# Sequence Changes at a Nanobody Interface with a Glutamine Amidotransferase Domain-Containing Protein

The target was a glutamine amidotransferase domain-containing protein from Mesangiospermae, possibly one domain of a longer chain.

Target sequence: MKVVVADSADEATRRSSRRYALLLAAQDSEYVLKAYGGYFNVFVSAFGGGECKEEEAWDMFRAVDGELPAAEALAGYDGFVISGSPHDAYADELWILRLCLLVRDLVAARKRVLGICFGHQVICRALGGRVGKARTGGWDIGIREVTMAPTLPPCGFLHGLPPYAKITECHQDEVWEAPEGADVLAWSDKTGVEMFCVGDRVLGIQGHPEYTGDILLSLIDRLASSDSITMSFAEAVKRQLEATGPDREFWLKLCKSFLKTEEA

Starting nanobody sequence: QVQLQESGGGLVQPGGSLRLSCTASESVFRNSDIGWYRQISGKERELVARIRYVGGPADYSDSVKGRFTITRDNTKNTVYLQMNSLKRGDTAVYYCNARVLRRTRVEDIWGQGTQVTVSS

A model of the two together, with the target as the first chain:
Amino acid sequence: MKVVVADSADEATRRSSRRYALLLAAQDSEYVLKAYGGYFNVFVSAFGGGECKEEEAWDMFRAVDGELPAAEALAGYDGFVISGSPHDAYADELWILRLCLLVRDLVAARKRVLGICFGHQVICRALGGRVGKARTGGWDIGIREVTMAPTLPPCGFLHGLPPYAKITECHQDEVWEAPEGADVLAWSDKTGVEMFCVGDRVLGIQGHPEYTGDILLSLIDRLASSDSITMSFAEAVKRQLEATGPDREFWLKLCKSFLKTEEA
Amino acid sequence: QVQLQESGGGLVQPGGSLRLSCTASESVFRNSDIGWYRQISGKERELVARIRYVGGPADYSDSVKGRFTITRDNTKNTVYLQMNSLKRGDTAVYYCNARVLRRTRVEDIWGQGTQVTVSS
């Protein structure tokens, strides 16, 4: 659907607007609240906007607290984004199970669904794939180079992918096998499935396109202070971040293209 | 059967050189990133060098950068690790790994390992 700006003088002035939902799967950290006003603002800043100048709306649902859009409201959304989380996507907590059910409804309704980190894993689980602890063990934290698949499905948002790109990572779990009918789009040394799609309306990304360096640094500090990672590991990652950064512009453009591709 | 075949390990004096070879079956070689990992006694397996099937710069760990060179010969389905200026700290079992893309998953295939010993 093309976005049209119309003058106010007649009934033909109705214009289309795009509407997106963020399904927030984590509580806002103290740092992100203070620096950004919450993860909702981080996601809207990262994935909002684009080349189209028509109005765009974003709504937040705190999926981690059991808040999800009502079934009758789904038709009003053009796309859905599922955030990361410190929770395990394979756990049987009620809010996770309900999120999985929603994902199946969204896919059946052919809505665009983008999953980030935990969201990537939840989409995989909901559609019958397999998710678990990373096979190589331990954390994947820092800047990771991922390799793109040599042959890609014929999806517009995949046009012109580079052979590799660097992405911000912070996770211990991974997709072991994407759902039947999916295509793995990227992998890395540390994490097997880094990106997959199901047709042209479902996209999962294991890393964090939305993170800036300061957000990752704050997470490293918290993980080190809670003994989830060693201080020596934390320092090594921090040195890496001083020397290299992610291909953030590429990843943001990919996610925006996916969410905002018009129907053919 | 044998999907990766390693060779070239052995005993060498400090400052010496060795070349490791990893030959893959055609089906594995064509769709994989191939790398060398090593396991120093008492430590976890670590990346040494990796070369991608799509090309581009090879990756090296800092401890071997400038001394080791990884190359890919597509006509022989073989990846080589040229190890120069070897140090006693390079003593380890060296493993070839192929990370192979399947449609819905990524599969790791490991060689059996080859011992490299740097000793006078």
């Amino acid at each position: 659907m093309k976005v049209v700006v119309a003058d106010s003088a007649d009934e033909a002035t109705r214009r289309s607007s795009r509407r997106y939902a963020l399904l927030l799967a984590a509580q806002d950290s103290e740092y992100v609240l203070k620096a950004y006003g919450g993860y909702f603002n981080v996601f809207v800043s990262a994935f909002g906007g684009g080349e189209c100048k028509e109005e765009e709306a974003w709504d937040m649902f705190r999926a981690v607290d059991g808040e999800l859009p009502a079934a009758e409201a789904l038709a009003g959304y053009d796309g859905f984004v599922i955030s990361g989380s410190p929770h395990d996507a394979y756990a049987d907590e009620l809010w996770i199970l309900r999120l999985c059910l929603l994902v199946r409804d969204l896919v059946a309704a052919r809505k665009r669904v983008l999953g980030i980190c935990f969201g990537h894993q939840v989409i995989c689980r909901a559609l019958g794939g397999r998710v678990g602890k990373a096979r190589t063990g331990g954390w994947d934290i820092g800047i990771r180079e991922v390799t793109m698949a040599p042959t890609l499905p014929p999806c517009g948002f995949l046009h012109g992918l580079p052979p590799y790109a660097k992405i911000t990572e912070c996770h211990q779990d991974e997709v072991w096998e994407a759902p039947e009918g999916a295509d793995v789009l990227a992998w890395s040394d540390k994490t097997g499935v880094e990106m997959f799609c199901v047709g042209d309306r479902v996209l999962g990304i294991q890393g964090h396109p939305e993170y800036t360096g300061d957000i990752l640094l704050s997470l490293i500090d918290r993980l080190a202070s809670s003994d989830s990672i060693t201080m020596s590991f934390a320092e090594a990652v921090k040195r890496q971040l001083e020397a290299t950064g992610p291909d953030r512009e590429f990843w943001l453009k990919l996610c925006k293209s996916f969410l905002k591709t018009e129907e053919a | 059967q044998v999907q990766l075949q390693e060779s070239g390990g052995g005993l060498v004096q400090p400052g010496g050189s060795l070349r490791l070879s990893c030959t893959a079956s055609e089906s594995v070689f064509r769709n994989s990133d191939i790398g060398w990992y090593r396991q120093i006694s008492g430590k976890e397996r670590e990346l040494v060098a990796r070369i991608r099937y799509v090309g581009g710069p090879a990756d090296y760990s800092d401890s071997v950068k400038g001394r080791f060179t990884i190359t890919r010969d597509n006509t022989k389905n073989t990846v080589y690790l040229q190890m120069n200026s070897l140090k006693r700290g390079d003593t380890a079992v060296y493993y070839c790994n192929a990370r192979v893309l399947r449609r819905t998953r990524v599969e790791d295939i490991w060689g059996q390992g080859t011992q490299v010993t740097v000793s006078s």

The structures and the changes in binding reported here were all computed, resting on a structure prediction model's assessment of each variant's interface, and none was measured. Residues are numbered sequentially along each chain.

## CDR2 and the end of CDR3

The first mutant combined R52->T and G55->R in CDR2 with V106->A in CDR3. Relative to the parent sequence, its predicted affinity for the target was greatly lowered. In the parent sequence, binder R52 formed a salt bridge with target E145, V106 lay against target W187 and G192, and G55 made only slight contact with target Y164. The model could not place the mutant reliably, so its new contacts could not be read. Threonine carries no charge to pair with E145, which probably contributed, but the three mutations were not separated. The parent sequence was unchanged.

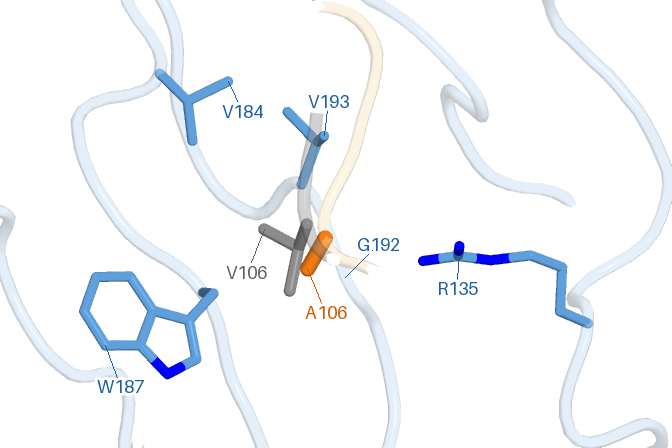
Close-up of V106->A, with the variant laid onto the earlier design's pose, near target residues W187 and G192; the old side chain is gray, the new one orange and the target's residues blue. Only one of the repeated predictions is pictured each time, with dashes for its possible hydrogen bonds; the text follows the consensus of the predictions, so the two can differ.

The next mutant carried a single CDR3 mutation, R105->P. Its association with the target was predicted to be strongly disfavored relative to the parent sequence, which was retained. Binder R105 had rested against target E177, placing a positive side chain beside an acidic one. Proline offers no charge, and it also restricts the backbone; either property may have contributed. The mutant's pose was too uncertain to show which contacts remained.

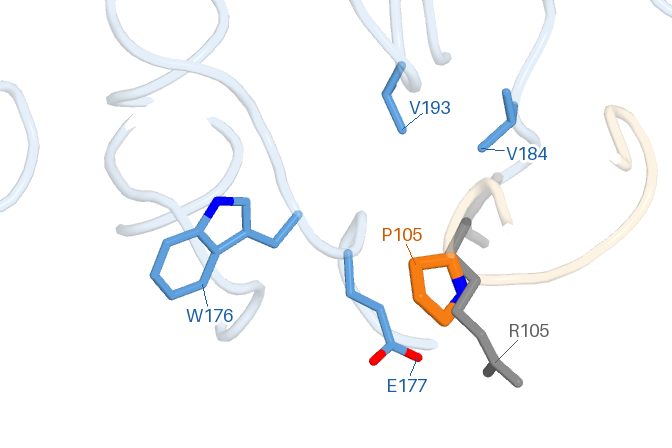
Close-up of R105->P, with the variant laid onto the earlier design's pose, near target residues W176 and E177.

## The first half of CDR3

Two CDR3 mutations, R99->K and L101->N, were then introduced together. Predicted binding to the target improved by a large margin, and this mutant became the parent sequence. Binder R99 had touched target W187, S188 and D189 and had hydrogen-bonded to the backbone of S188 and D189. K99 kept the contacts with all three residues but not the hydrogen bonds. L101 had lain against target A149, V184 and W187; N101 stayed on W187 and gained a hydrogen bond to the backbone of V184. That new polar contact is a plausible source of the gain, although the two mutations were not tested apart. Nearby, binder D33 moved its contact from W187 to T147, and Y53 left W187.

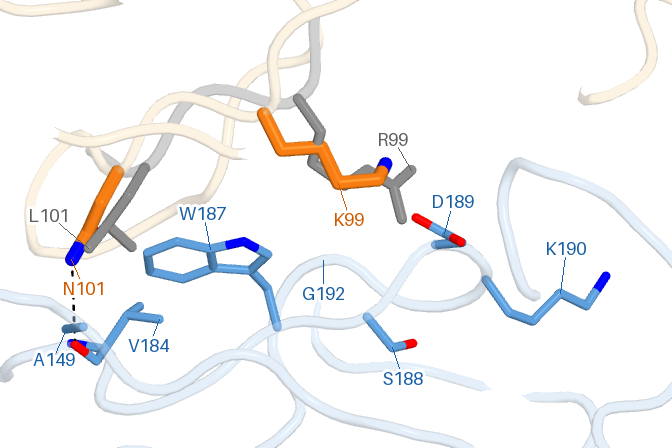
Close-up of R99->K and L101->N near target residues V184, W187, S188 and D189.

## The CDR2 loop and its neighbors

The following mutant paired V54->I with D59->E, both in CDR2. Its affinity for the target was predicted to be far lower than that of the parent sequence, which stood. Binder V54 had sat against target P163 and Y164, while D59 lay near target E145, an unfavorable pairing of two negative charges. Isoleucine is larger than valine and may have fitted poorly at this contact. Glutamate preserved the negative charge at position 59, so it offered no obvious relief there. The model gave no dependable placement for either new side chain, and the separate effects remained unknown.

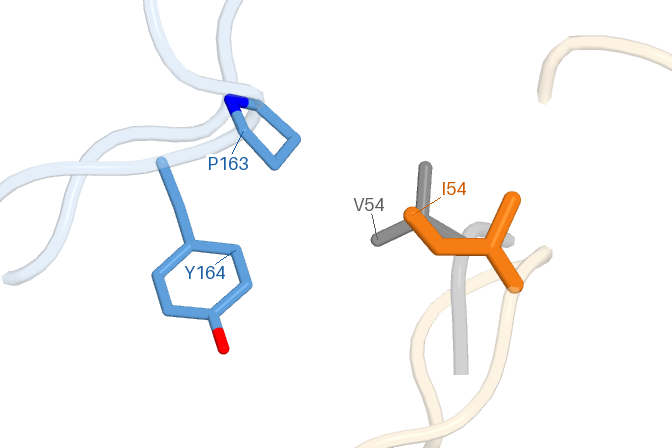
Close-up of V54->I, with the variant laid onto the earlier design's pose, near target residues P163 and Y164.

D33->S in CDR1 was next combined with N101->V and R103->V in CDR3. For this mutant, association with the target was predicted to be much less favorable than for the parent sequence, which was kept. Binder S33 lost the hydrogen bond that D33 had made to target T147 and touched W187 instead. V101 contacted target P150, V184 and W187 but gave up the hydrogen bond to V184's backbone. V103 retained the backbone-to-backbone hydrogen bond with V184, yet lost R103's salt bridge with target D183 and its hydrogen bond to the backbone of A182. The likely cost was the exchange of polar and charged partners for greasy contact, though no single mutation could be blamed.

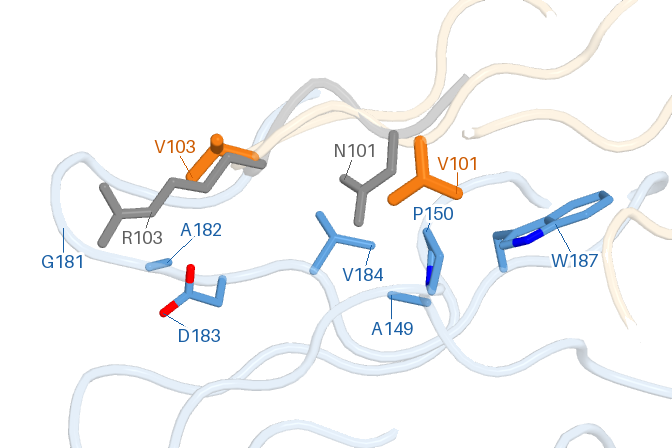
Close-up of N101->V and R103->V near target residues A182, D183, V184 and W187.

In another mutant, Y53->I in CDR2 accompanied R105->G in CDR3. Binding to the target was predicted to decline sharply, leaving the parent sequence in place. Binder Y53 had touched target T147 and P150 and hydrogen-bonded to the backbone of M148; R105 had rested on target E177. Isoleucine cannot form a side-chain hydrogen bond, and glycine has no side chain with which to reach E177. Both losses may have mattered, but the mutant's uncertain pose did not allow them to be weighed.

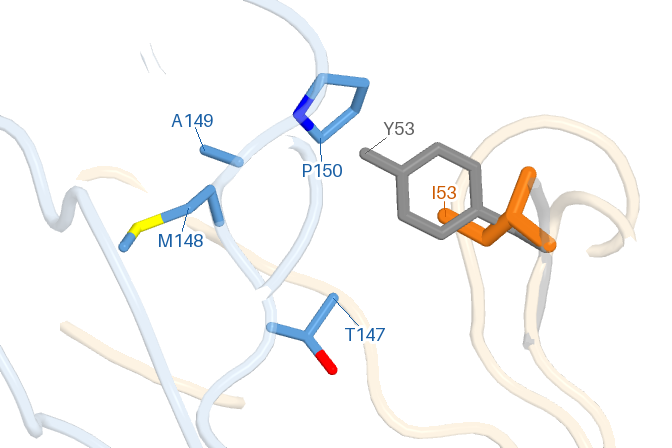
Close-up of Y53->I, with the variant laid onto the earlier design's pose, near target residues T147, M148 and P150.

N31->D in CDR1 and R52->P in CDR2 formed the next pair. Compared with the parent sequence, predicted affinity for the target was greatly reduced, and the mutations were not carried forward. Binder N31 had touched target P150, while R52 had formed a salt bridge with target E145 and lain against Y164. Proline removed the positive charge facing E145, a probable contributor to the loss. The effect of N31->D could not be separated from it, and the mutant's contacts were not reliably modelled.

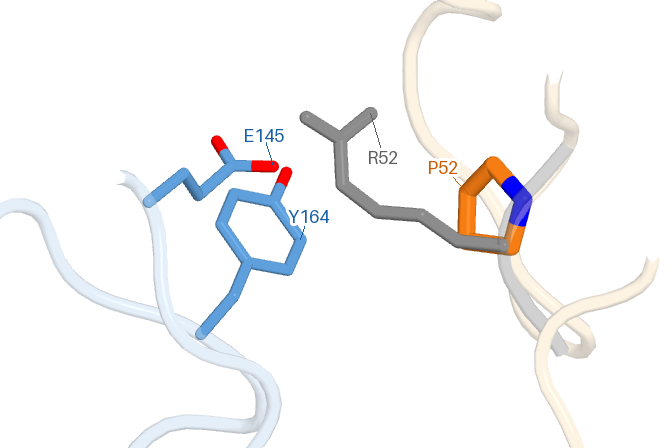
Close-up of R52->P, with the variant laid onto the earlier design's pose, near target residues E145 and Y164.

## The edge of CDR2 and the base of CDR1

P57->T was a lone mutation in CDR2. Association with the target was predicted to be favored over the parent sequence, by a clear but not large margin, and T57 was carried forward. Neither P57 nor T57 made a steady contact with the target. Elsewhere, binder D33 gained a hydrogen bond to target Y164 and lay against it, losing its packing contact with T147 but keeping the hydrogen bond there. The backbone of binder Y53 also gained a hydrogen bond to Y164. These shifts accompanied the improvement, but the contacts do not show how position 57 caused them.

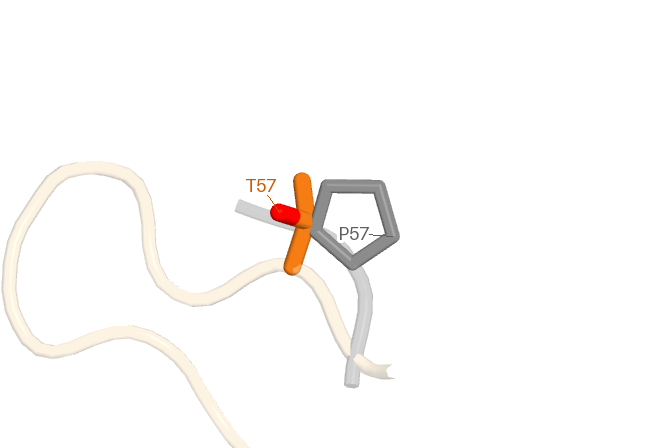
Close-up of P57->T, with no target residue close enough to be drawn.

The next mutant carried only D33->Y in CDR1. When this mutation was introduced into the parent sequence, predicted binding declined strongly, and D33 was retained. Binder D33 had hydrogen-bonded to target T147 and Y164 and lain against Y164. Y33 made only slight contact with T147, Y164 and D189. The bulkier, uncharged tyrosine probably could not replace the compact acidic side chain.

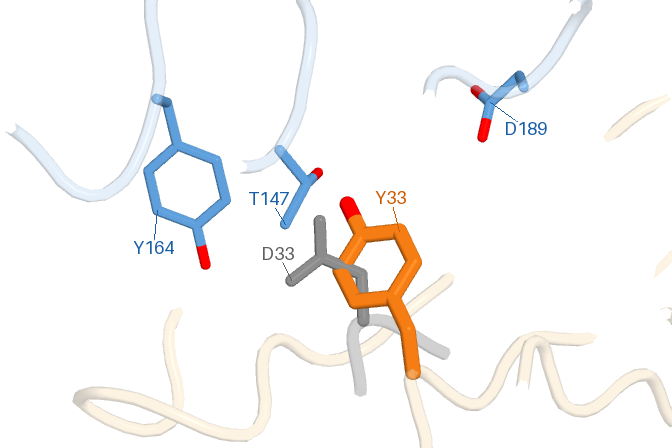
Close-up of D33->Y near target residues T147, Y164 and D189.

## Charged positions in CDR2 and CDR3

D59->N in CDR2 was then joined by R103->H and V106->N in CDR3. The mutant's predicted affinity for the target fell far below that of the parent sequence, which remained the reference. The asparagine removed a negative charge near target E145, a change that might have been expected to help. At the same time, binder R103 was lost from its salt bridge with target D183, and V106 from its contacts with W187 and G192. Histidine is largely uncharged at neutral pH, so a weaker partnership with D183 is a reasonable inference. The model's uncertain placement prevented a finer reading.

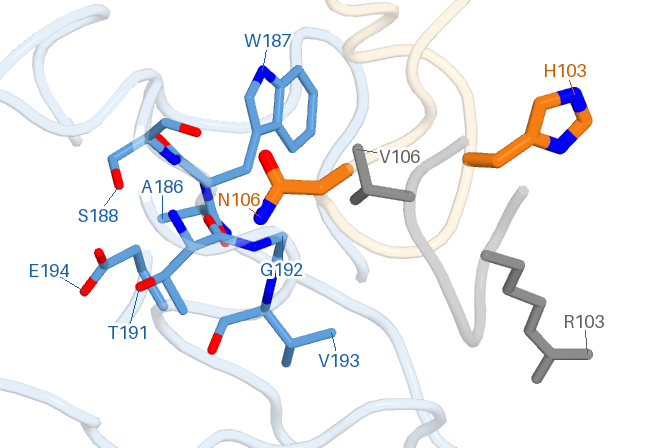
Close-up of R103->H and V106->N, with the variant laid onto the earlier design's pose, near target residues W187, G192 and V193.

R52->Y was tested by itself in CDR2. The mutant's association with the target was predicted to be heavily disfavored relative to the parent sequence, and R52 stayed. Binder R52 had bridged to target E145 and lain against target Y164. Tyrosine could in principle offer an aromatic surface to Y164, but it has no positive charge for E145, and that loss probably dominated. No reliable pose was available to test the idea.

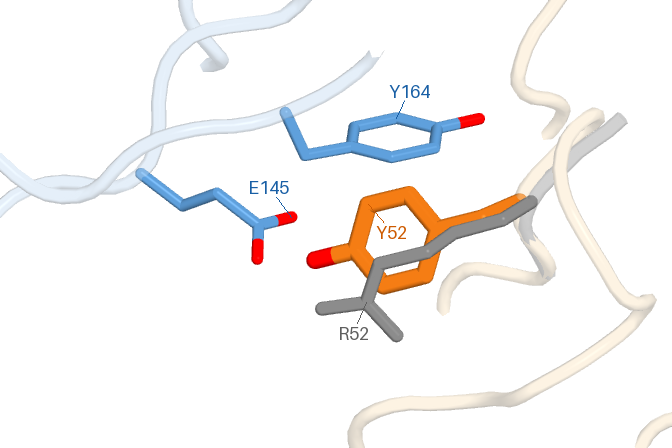
Close-up of R52->Y, with the variant laid onto the earlier design's pose, near target residues E145 and Y164.

Y53->R in CDR2 and R103->L in CDR3 were introduced together. Predicted binding to the target dropped markedly, so neither mutation entered the parent sequence. There, the backbone of binder Y53 had hydrogen-bonded to target Y164, while R103 had held target D183 through a salt bridge and the backbone of A182 through a hydrogen bond. Leucine is uncharged and could support neither side-chain interaction, which may explain much of the decline. The effect of R53 was not isolated, and its contacts could not be established.

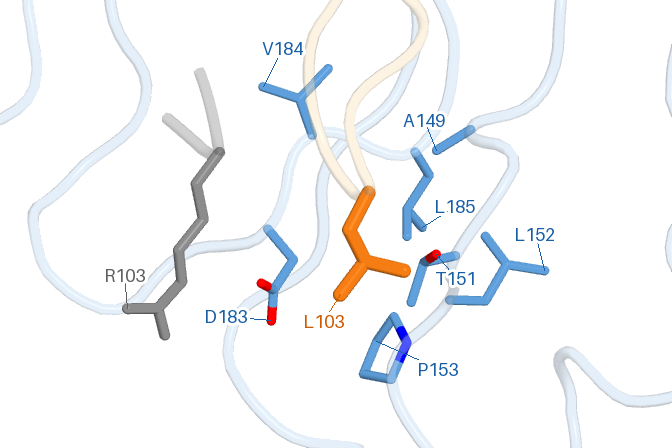
Close-up of R103->L, with the variant laid onto the earlier design's pose, near target residues D183 and V184.

Position 52 was changed alone once more, in the mutant R52->W. Its affinity for the target was predicted to be greatly lowered relative to the parent sequence, which was retained. As with tyrosine, the mutation placed a large aromatic side chain where binder R52 had paired with target E145 and touched Y164. The missing positive charge is again the simplest explanation, although the new pose was not dependable.

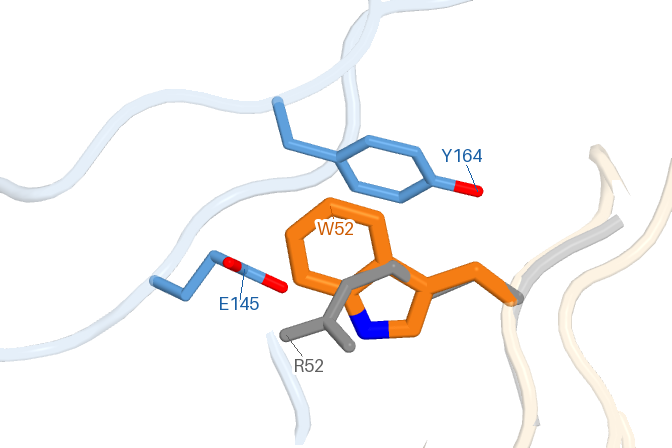
Close-up of R52->W, with the variant laid onto the earlier design's pose, near target residues E145 and Y164.

Y53->R and V54->A in CDR2 were next combined with R103->K in CDR3. For this mutant, target association was predicted to be favored over the parent sequence, a plain improvement, and all three mutations were carried forward. Binder R53 hydrogen-bonded to the backbone of target M148 and touched P150. A54 stayed against target P163 but left Y164. K103 touched A182 and D183 and preserved the backbone pairing with V184, although R103's modelled salt bridge was lost. Keeping a positive charge near D183 may have made this change tolerable. D59 also no longer sat close to E145, while D33 lost its hydrogen bond to T147 and R50 its packing against D189. The gain belonged to the combination; no mutation was isolated.

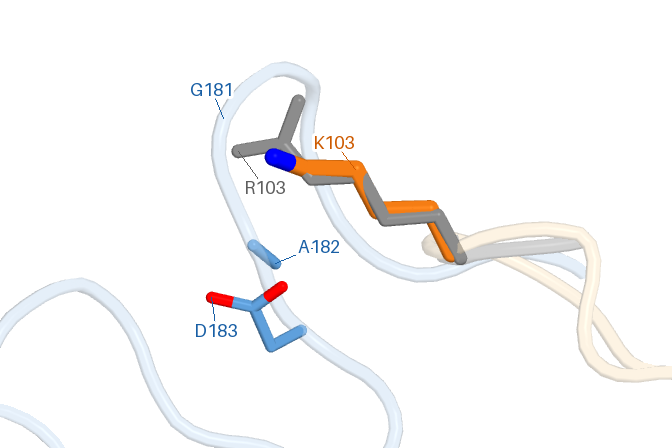
Close-up of R103->K near target residues A182 and D183.

## CDR3 and its support from CDR1 and CDR2

The mutant that followed carried N31->S in CDR1 with N101->E and R105->P in CDR3. Predicted binding to the target declined severely, and the parent sequence was unchanged. Binder N31 had touched target P150, N101 had hydrogen-bonded to the backbone of V184 and lain on W187, and R105 had rested on E177. Proline again removed the positive charge beside E177, a likely part of the loss. The contributions of S31 and E101 could not be determined from the unreliable pose.

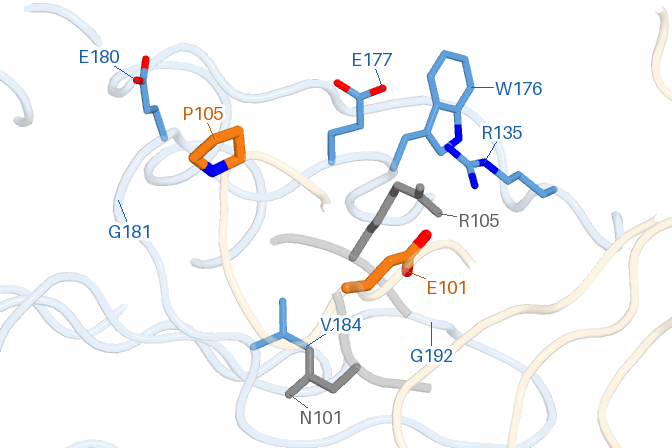
Close-up of N101->E and R105->P near target residues W176, E177 and V184.

D33->E in CDR1 was paired with N101->L in CDR3. The mutant's predicted affinity for the target was far below that of the parent sequence, which was kept. Binder E33 still hydrogen-bonded to target Y164 and touched both Y164 and T147. L101 lay against target V184 and W187, but lacked N101's hydrogen bond to V184's backbone. Loss of that polar contact is a plausible cause, though the longer acid at position 33 may also have contributed. A new contact between binder V106 and target G192 did not offset the decline.

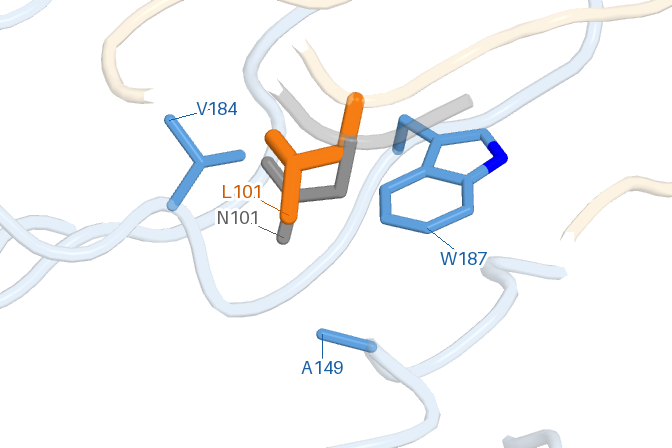
Close-up of N101->L near target residues A149, V184 and W187.

R52->K and R53->K in CDR2 were combined with T104->I in CDR3. Association with the target was predicted to be disfavored relative to the parent sequence, plainly but not drastically, and none of the mutations was adopted. Binder K52 kept both the salt bridge with target E145 and the contact with Y164. K53, however, lost the hydrogen bond to M148's backbone and the contact with P150. I104 touched target E177, A178 and A182 and retained the backbone pairing with A178, but lost T104's hydrogen bond to E177. The lost polar contacts at positions 53 and 104 probably outweighed the added surface contact, in proportions that remained unresolved.

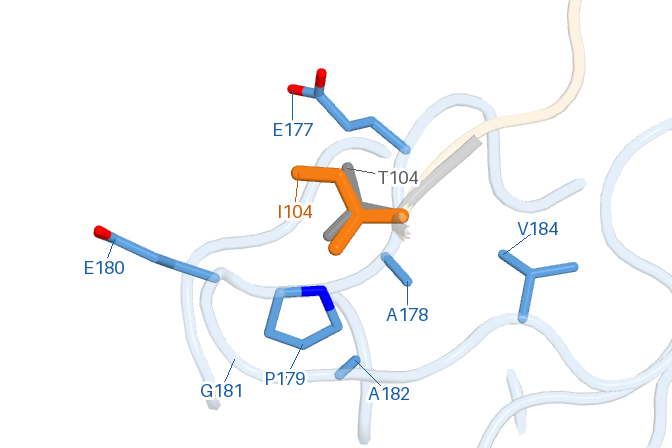
Close-up of T104->I near target residues E177, A178 and A182.

The overall best design was therefore the mutant carrying Y53->R, V54->A and R103->K on top of R99->K, L101->N and P57->T. Its predicted binding was far better than that of the starting nanobody, and its interface was modelled with confidence.

Final nanobody sequence: QVQLQESGGGLVQPGGSLRLSCTASESVFRNSDIGWYRQISGKERELVARIRRAGGTADYSDSVKGRFTITRDNTKNTVYLQMNSLKRGDTAVYYCNAKVNRKTRVEDIWGQGTQVTVSS

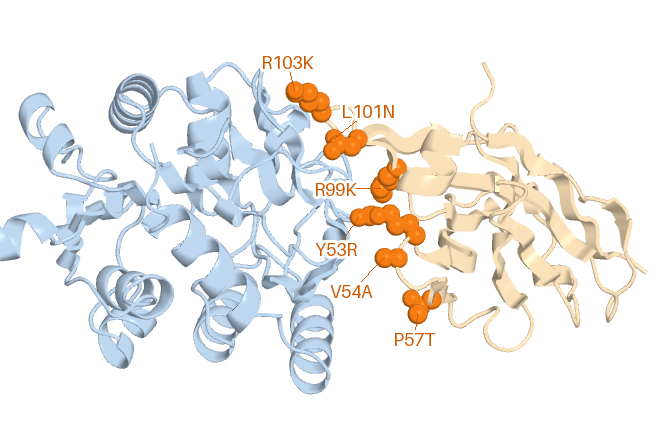
The whole final complex, with the target in pale blue, the binder in pale orange and the side chains that differ from the start shown as orange spheres.

## What this target wants from a binder

The predictions favored a binder that matched the target's acidic patches with positive side chains. The clearest case was position 52, opposite target E145: tyrosine and tryptophan each failed alone, and threonine and proline failed in combinations. Lysine kept the salt bridge, but its own effect was never isolated, so arginine remained the safer choice. At position 105, beside E177, arginine was also favored; proline failed alone, and glycine failed alongside another mutation. Near D183, position 103 appeared to want arginine or lysine, since valine, histidine and leucine all appeared in losing combinations.

Position 33 favored a compact acid within reach of Y164. Tyrosine failed alone, whereas the evidence against serine and glutamate came from combinations. At position 101, asparagine's hydrogen bond to the backbone of V184 coincided with improvement, and valine, leucine and glutamate did not replace it successfully, though none was tested alone. K99 was favored together with N101.

In CDR2, arginine at position 53 and alanine at 54 were favored only as part of a successful combination. Arginine at 53 also appeared in a failed one, so its value may depend on its neighbors. Bulk at position 54 is best treated with caution. Threonine at 57 helped alone, without a contact to explain it, while T104 merits keeping for its hydrogen bond to E177. Positions 31, 59 and 106 were changed only in company, leaving their preferences open. Overall, the predictions advise against trading charged or hydrogen-bonding side chains for greasy or aromatic ones, even where the replacement still touches the target.